Side-chain preferences of a minibinder against an ArsR family transcriptional regulator

The surface that the binder covers on its target, an ArsR family transcriptional regulator, consists of a loop, the helices on either side of it and a neighbouring pair of strands. The binder, 76 residues long, meets this surface with helices 1 and 4. All structures and binding effects described here come from computation rather than measurement.

Target sequence: MQEQRSVRTNRWERGVENHKFQEILTVLERCPLCAKIVAFFLRHKAAMDTARGIAEWWVQEDLETTQEALHRLVACRVVIMRTYSGINLYSFTTDPEIQEKLEEYFRQKQESC

Starting binder sequence: DVRVIIAANIERLEELDTTEKAKEYVKEMRRALSENSSREELLKAFGELYERAKKEGLETVAETLWNILDILRRYQ

Co-folded model of the target and the binder:
């Protein structure tokens, strides 16, 4: 009997998510501000705000640096950007597997920031 | 400007929580946004909704309301 991986889990979706999560890990390892933003989203999963709101109130960084971090997080789909009446708003992924994996990543990571 | 951010947060709640209870709150939140014009009025209306959602144990609804109140409190 072959392994039941493909029957119990959508093999296509699982394969894509594994590559996607490795990309996410690379971003988090190379971008401490990205990690800080994601940590905030994990504590406040319903949060949605502008880049300026995130820069000033979440992470206390300048806007340009925060925008660069947000763009990286959008590119790897941890953060969703939507434009509403000309305003860009940023929110957390609704993918529960990505959320769980991110929670585990931060749980295992020693306090070092 | 703030009203756009609030409306977007309500839309996100609608997306995050599809329960009938949350849909009722979405309607009330949209009404609160449309019926109140000052920051003080908005804080009062959303604050009342927040306390109710907390009492009902509606975590996503309450978090959305907390985010809206937080945004309103920083806005001058």
């Amino acid at each position: 009997m072959q392994e039941q991986r493909s029957v119990r889990t959508n093999r296509w979706e699982r394969g894509v998510e594994n590559h996607k999560f490795q990309e996410i890990l690379t971003v988090l390892e190379r971008c401490p501000l990205c990690a800080k933003i994601v940590a905030f989203f994990l504590r406040h999963k319903a949060a949605m705000d502008t880049a300026r709101g995130i820069a000033e109130w979440w992470v206390q960084e300048d806007l340009e640096t925060t925008q660069e971090a947000l763009h990286r997080l959008v590119a790897c789909r941890v953060v969703i950007m939507r434009t509403y009446s000309g305003i860009n708003l940023y929110s957390f992924t609704t993918d529960p597997e990505i959320q769980e994996k991110l929670e585990e990543y931060f749980r295992q990571k020693q306090e070092s920031c | 400007d703030v009203r756009v951010i609030i409306a977007a947060n309500i839309e996100r709640l609608e997306e995050l929580d599809t329960t009938e209870k949350a849909k009722e709150y979405v309607k009330e939140m949209r009404r609160a946004l449309s019926e109140n014009s000052s920051r003080e009025e908005l804080l009062k209306a959303f604050g009342e909704l927040y306390e109710r959602a907390k009492k009902e144990g509606l975590e996503t609804v309450a978090e959305t309301l907390w985010n809206i109140l937080d945004i309103l409190r920083r806005y001058q």

Binder helix 1 lies against the target's strands, around R82, Y84 and L89, and reaches the loop running from H44 to T50. Helix 4 follows that loop and extends to target W57. Each candidate introduces swaps into the running best, which is initially the starting design.

The first candidate combines E15->N and R74->K. Binder E15 forms a salt bridge with target R82, while R74 forms one with target D49 and rests against W57. As a result of these swaps, much predicted affinity is lost. N15 only grazes R82, and K74 keeps W57 but not D49. The missing salt bridges probably outweigh new hydrogen bonds from binder E11 and Y75, especially as binder E63 also releases the target's backbone.

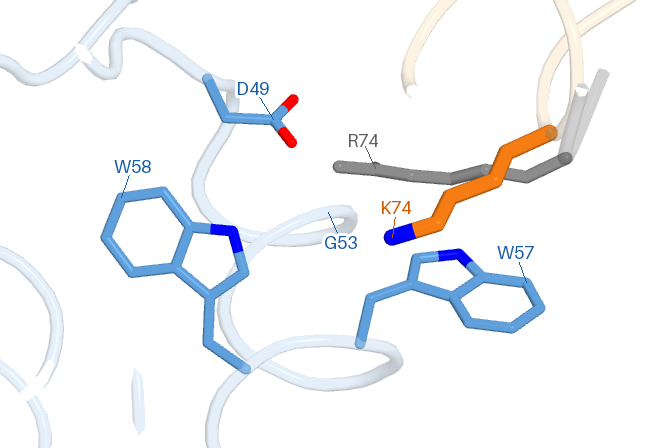
Binder swap R74->K, with the old side chain gray, the new one orange, and target D49, G53, W57 and W58 blue. Here and below, any dashes link polar atoms that lie close in one sampled model; the text goes by what most predictions agree on, which may be fewer bonds.

The next candidate pairs E15->L, again opposite target R82, with E63->Q. Binder E63 lies against target H44 and A46 and hydrogen-bonds to the backbone of K45 and A46. In a word, predicted binding is worse. Both new side chains make only glancing contact. Leucine cannot pair with arginine's charge, and a neutral amide may hold the loop less well than a carboxylate.

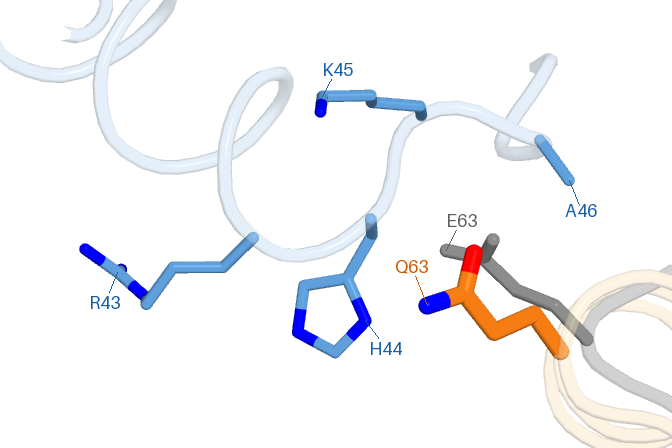
Binder swap E63->Q beside target R43, H44, K45 and A46.

N9->V and E63->A replace binder residues that hydrogen-bond to the target's backbone, N9 at M48 and E63 at K45 and A46. According to the modelling, the pair appears to compromise binding. V9 rests on M48, and A63 scarcely reaches A46. Neither side chain can form hydrogen bonds, a loss that a new bond from binder N67 to the M48 backbone seemingly fails to offset.

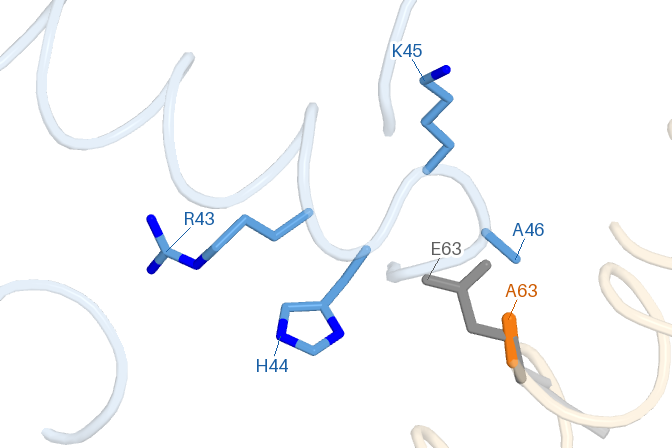
Binder swap E63->A with target residues R43 to A46.

Another candidate joins E63->S, at the same loop, to V4->Q, where the binder's valine sits against target Y84, S85 and I87. The predicted consequence is weakened binding. Q4 retains only I87, and S63 holds A46 but neither H44 nor K45. Poorer packing on the strands and a reduced grip on the loop may both contribute.

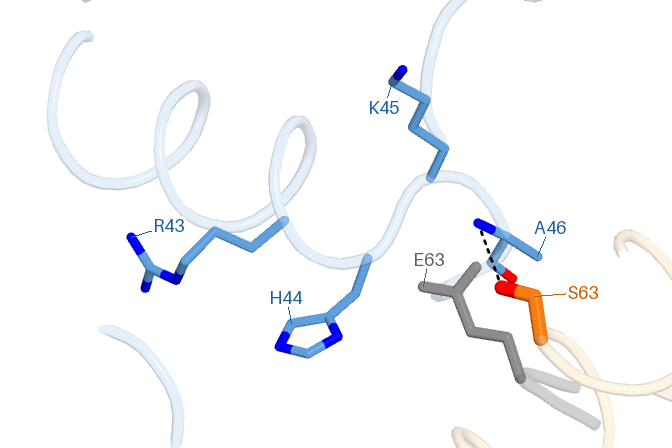
Binder swap E63->S near target R43, H44, K45 and A46.

E15->Q and E63->D alter the binder glutamates that contact target R82 and the H44 to A46 segment, respectively. With these swaps, predicted affinity is neither appreciably gained nor lost, and the starting design remains the running best. Q15 hydrogen-bonds to R82, while D63 preserves the backbone bonds and adds a bond to H44. Both swaps may be tolerated, or a gain at one may cancel a loss at the other.

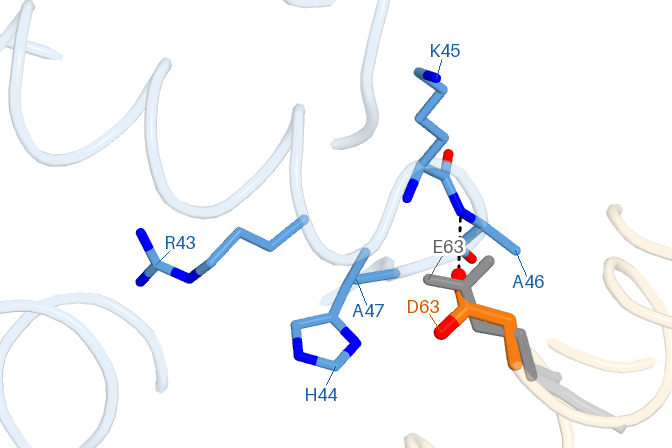
Binder swap E63->D with target residues R43 to A47.

E63->W and N67->Y put aromatic rings on helix 4, replacing the loop-bound glutamate and an asparagine that bonds to the backbone of target A46 and touches A47. Summed up in a word, the prediction is worse. Y67 packs against target A47, D49 and W58 and hydrogen-bonds to D49 and W58, but W63 merely brushes H44, and binder I5 leaves target L89. These losses plausibly exceed whatever the tyrosine adds.

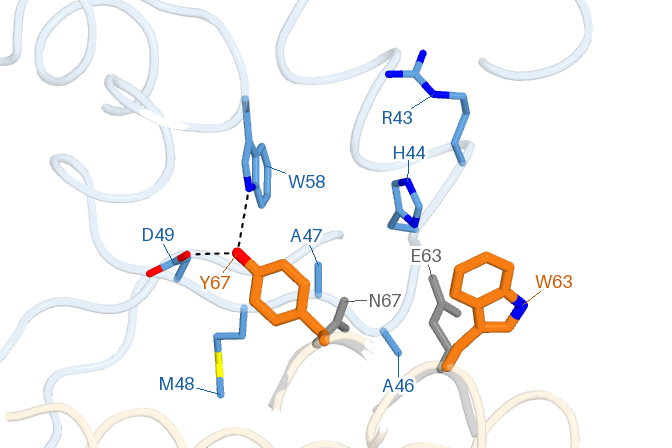
Binder swaps N67->Y and E63->W among target H44, A46, A47, D49 and W58.

R12->I and L16->A both fall on helix 1. Binder R12 bonds to the backbone of target K45 and F92 and lies against M48 and S91, while L16 touches target A46. In the modelling, these swaps appear to compromise binding severely. No reliable bound arrangement emerges, so new contacts cannot be assigned. Shortening both side chains may remove too much of the contact surface.

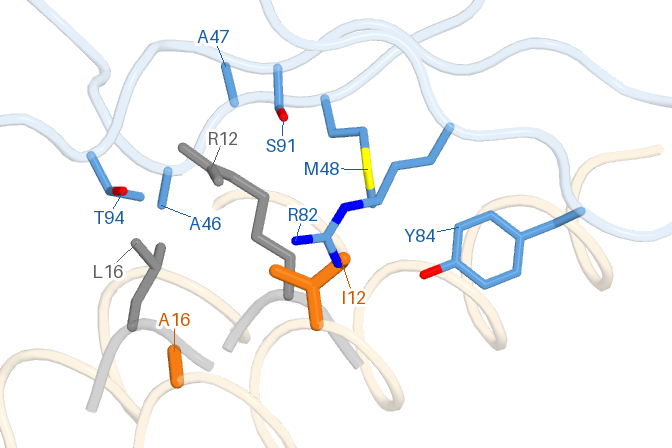
Binder swaps R12->I and L16->A with target A46, M48, R82 and S91.

The following candidate combines R12->F with E63->D, changing the arginine that bonds to target K45 and F92 and the glutamate that bonds to target K45 and A46. The computed consequence is strengthened binding, and both swaps pass into the running best. F12 gives up the backbone bonds but packs among target A46, M48, R82, S91 and T94, while D63 again adds a bond to H44. A broad ring probably suits this partly nonpolar patch. The earlier neutral result with D63 points toward F12 as the larger contributor, although neither swap is tested alone.

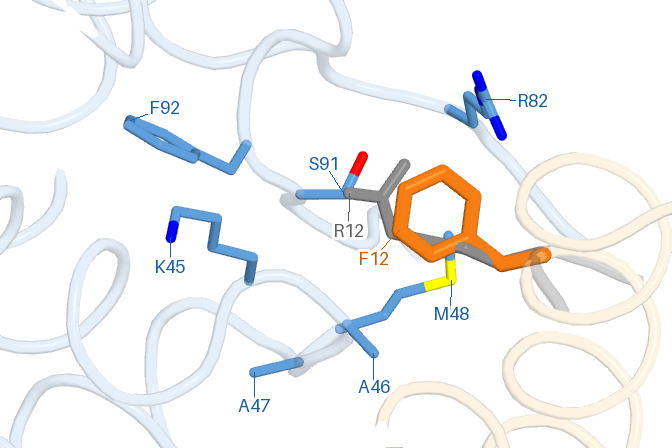
Binder swap R12->F among target K45, A46, M48, R82, S91 and F92.

T64->S and N67->H are made on this new background, where binder T64 hardly meets target A46 and N67 only rests against target A47. As a result of the pair, predicted affinity is gained, and both swaps are carried forward. S64 remains marginal, whereas H67 contacts target A47, D49 and W58 and hydrogen-bonds to D49 and the M48 backbone. A compact ring that both packs and bonds is a likely explanation, though a contribution from S64 cannot be excluded.

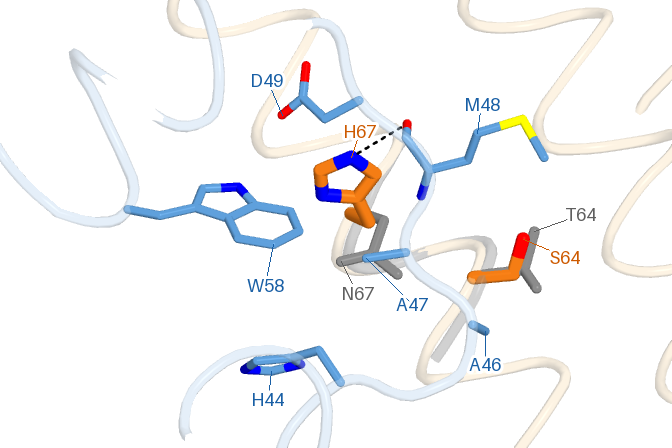
Binder swaps N67->H and T64->S beside target A46, A47, M48, D49 and W58.

E11->Q and E15->I remove negative charges from helix 1, where E11 skims target Y84 and E15 pairs with target R82. In a word, the predicted effect is neutral, and the running best is unchanged. Q11 stays peripheral, I15 finds no stable partner, and binder F12 loses its contact with R82. The R82 salt bridge therefore seems dispensable in this background.

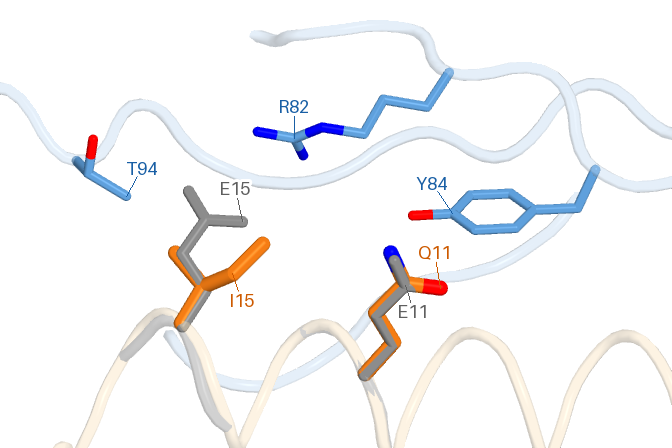
Binder swaps E15->I and E11->Q with target R82, Y84 and T94.

V4->I and E11->D are conservative swaps of the binder valine on target Y84, S85 and I87 and the glutamate at the edge of Y84. By the calculations, they appear neutral for binding, and neither is kept. I4 reproduces the valine's contacts and D11 remains barely engaged, which suggests that position 4 has room for a slightly larger hydrophobic group.

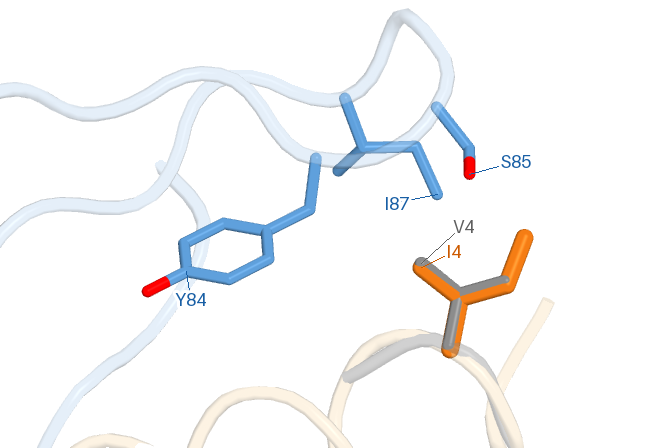
Binder swap V4->I beside target Y84, S85 and I87.

F12->M and R74->T replace the ring lying on target A46, M48, R82 and S91 and the arginine engaging target D49 and W57. The predicted consequence is greatly weakened binding. M12 keeps only M48 and S91, and T74 only W57. Binder H67 also loses its bond to D49, although binder Y75 gains one. Thinner packing and the missing salt bridge are both plausible causes, and their shares cannot be separated.

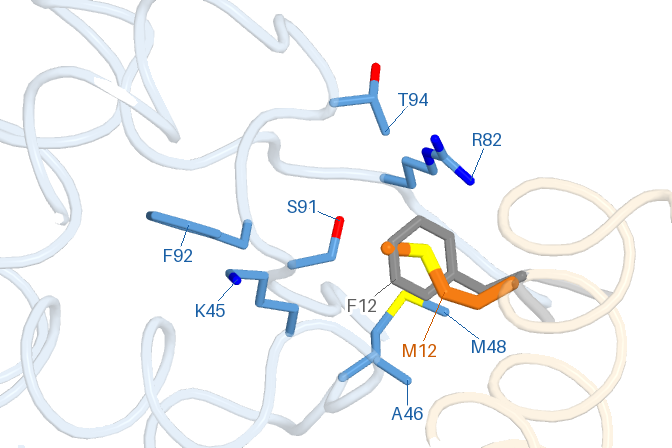
Binder swap F12->M among target A46, M48, R82 and S91.

A8->V and N9->I change adjacent binder residues. A8 touches target Y84, and N9 both rests on target M48 and bonds to its backbone. The one-word summary of predicted binding is worse. V8 reaches target M48 and L89 as well as Y84, but I9 makes little contact, and binder V4 and I5 lose part of their packing. The branched side chains may displace helix 1, in addition to forfeiting the backbone bond.

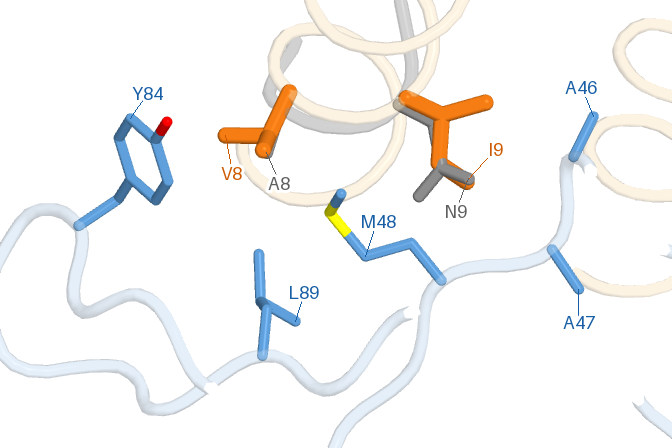
Binder swaps A8->V and N9->I with target A46, M48, Y84 and L89.

V4->I returns alongside N9->R, replacing the valine on target Y84, S85 and I87 and the asparagine bonded to target M48. According to the prediction, the combination appears to compromise binding greatly. R9 bonds to the backbone of target A46 and M48, yet I4 retains only I87, binder I5 leaves target T50 and L89, and binder H67 loses its bond to target D49. Since I4 is tolerated alongside D11, the long arginine is the likelier cause, perhaps by wedging the helix away.

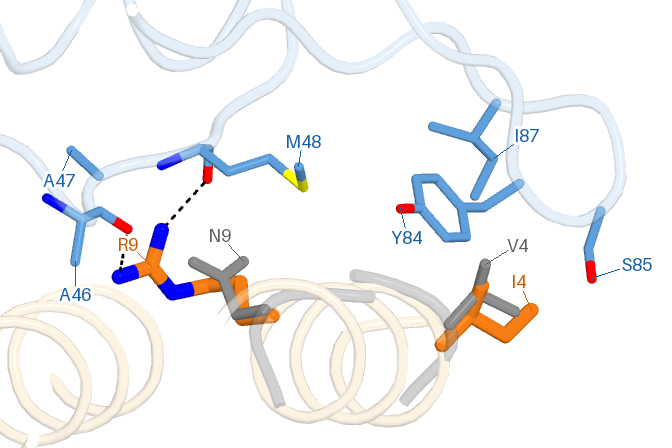
Binder swaps N9->R and V4->I near target A46, M48, Y84 and I87.

H67->F and R74->I substitute hydrophobic groups for the histidine bonded to target M48 and D49 and the arginine contacting target D49 and W57. The expected consequence is weaker binding. F67 packs along target A47, M48, D49 and W58, and I74 still meets W57, but the hydrogen bonds and salt bridge of these positions disappear. Packing alone apparently serves the region around this aspartate less well.

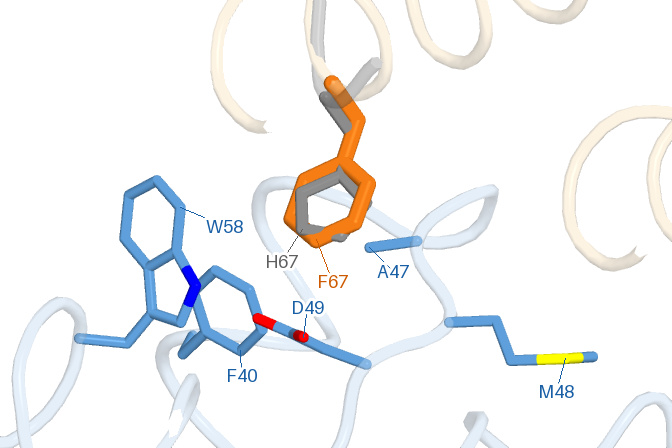
Binder swap H67->F with target F40, A47, M48, D49 and W58.

N9->F and D63->M exchange the binder residues that bond to the target's loop, N9 at M48 and D63 at H44, K45 and A46. As a result, a large part of the predicted affinity is lost. The binder cannot be placed with confidence, so contacts offer no explanation. One inference is that the loop's backbone needs polar partners, which these side chains do not supply.

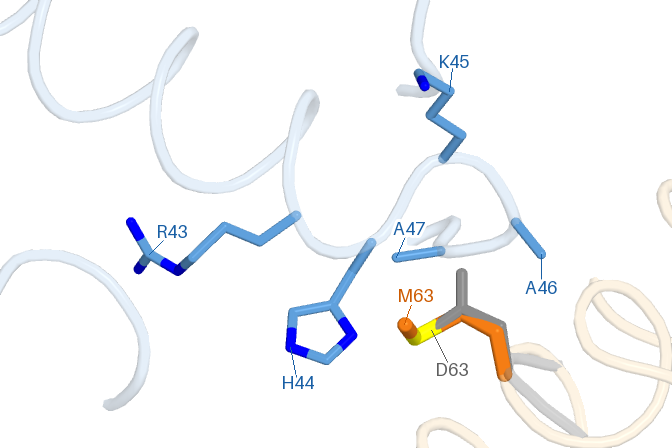
Binder swap D63->M, with the variant laid onto the earlier design's pose, beside target R43 to A47.

V4->T and H67->Q alter the valine on target Y84, S85 and I87 and the histidine spanning target A47, M48, D49 and W58. In a word, modelled binding is worse. T4 loses S85, and Q67 preserves the histidine's hydrogen bonds but no longer packs against D49 or W58. The ring may thus matter beyond its bonding, although the more polar residue at position 4 could share the cost.

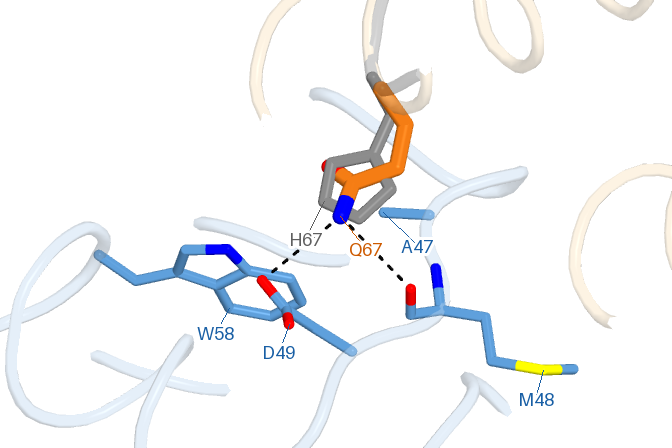
Binder swap H67->Q beside target A47, M48, D49 and W58.

The best design overall carries R12->F, E63->D, T64->S and N67->H. It is predicted to bind far better than the starting design, and its interface is modelled with confidence.

Final binder sequence: DVRVIIAANIEFLEELDTTEKAKEYVKEMRRALSENSSREELLKAFGELYERAKKEGLETVADSLWHILDILRRYQ

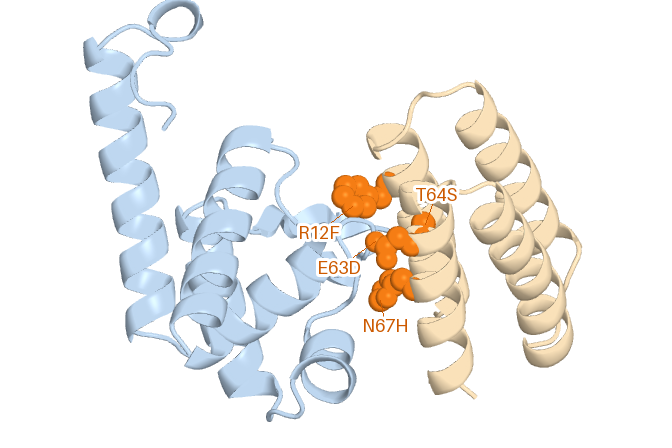
The whole final complex, with the target pale blue, the binder pale orange and the side chains that differ from the start as orange spheres.

The predictions favor a binder that meets the target's loop with compact polar side chains: asparagine at position 9 for the M48 backbone, aspartate at 63 for H44 and the backbone of K45 and A46, and histidine at 67 to bond with M48 and D49 while packing against W58. They also favor phenylalanine at 12, between the target's loop and strands, and arginine at 74, beside target D49 and W57. Small or moderate hydrophobic residues at binder positions 4, 5 and 8 cover the strands, while binder L16 rests on target A46 and binder W66 on target F40 and H44. Binder positions 11 and 15 appear more permissive.

The predictions disfavor removing the carboxylate at binder position 63, placing bulky or hydrophobic residues at 9, trimming 12 and 16 together, and giving up polar partners of target D49. Because every candidate changes a pair of residues, these preferences for individual positions remain inferences.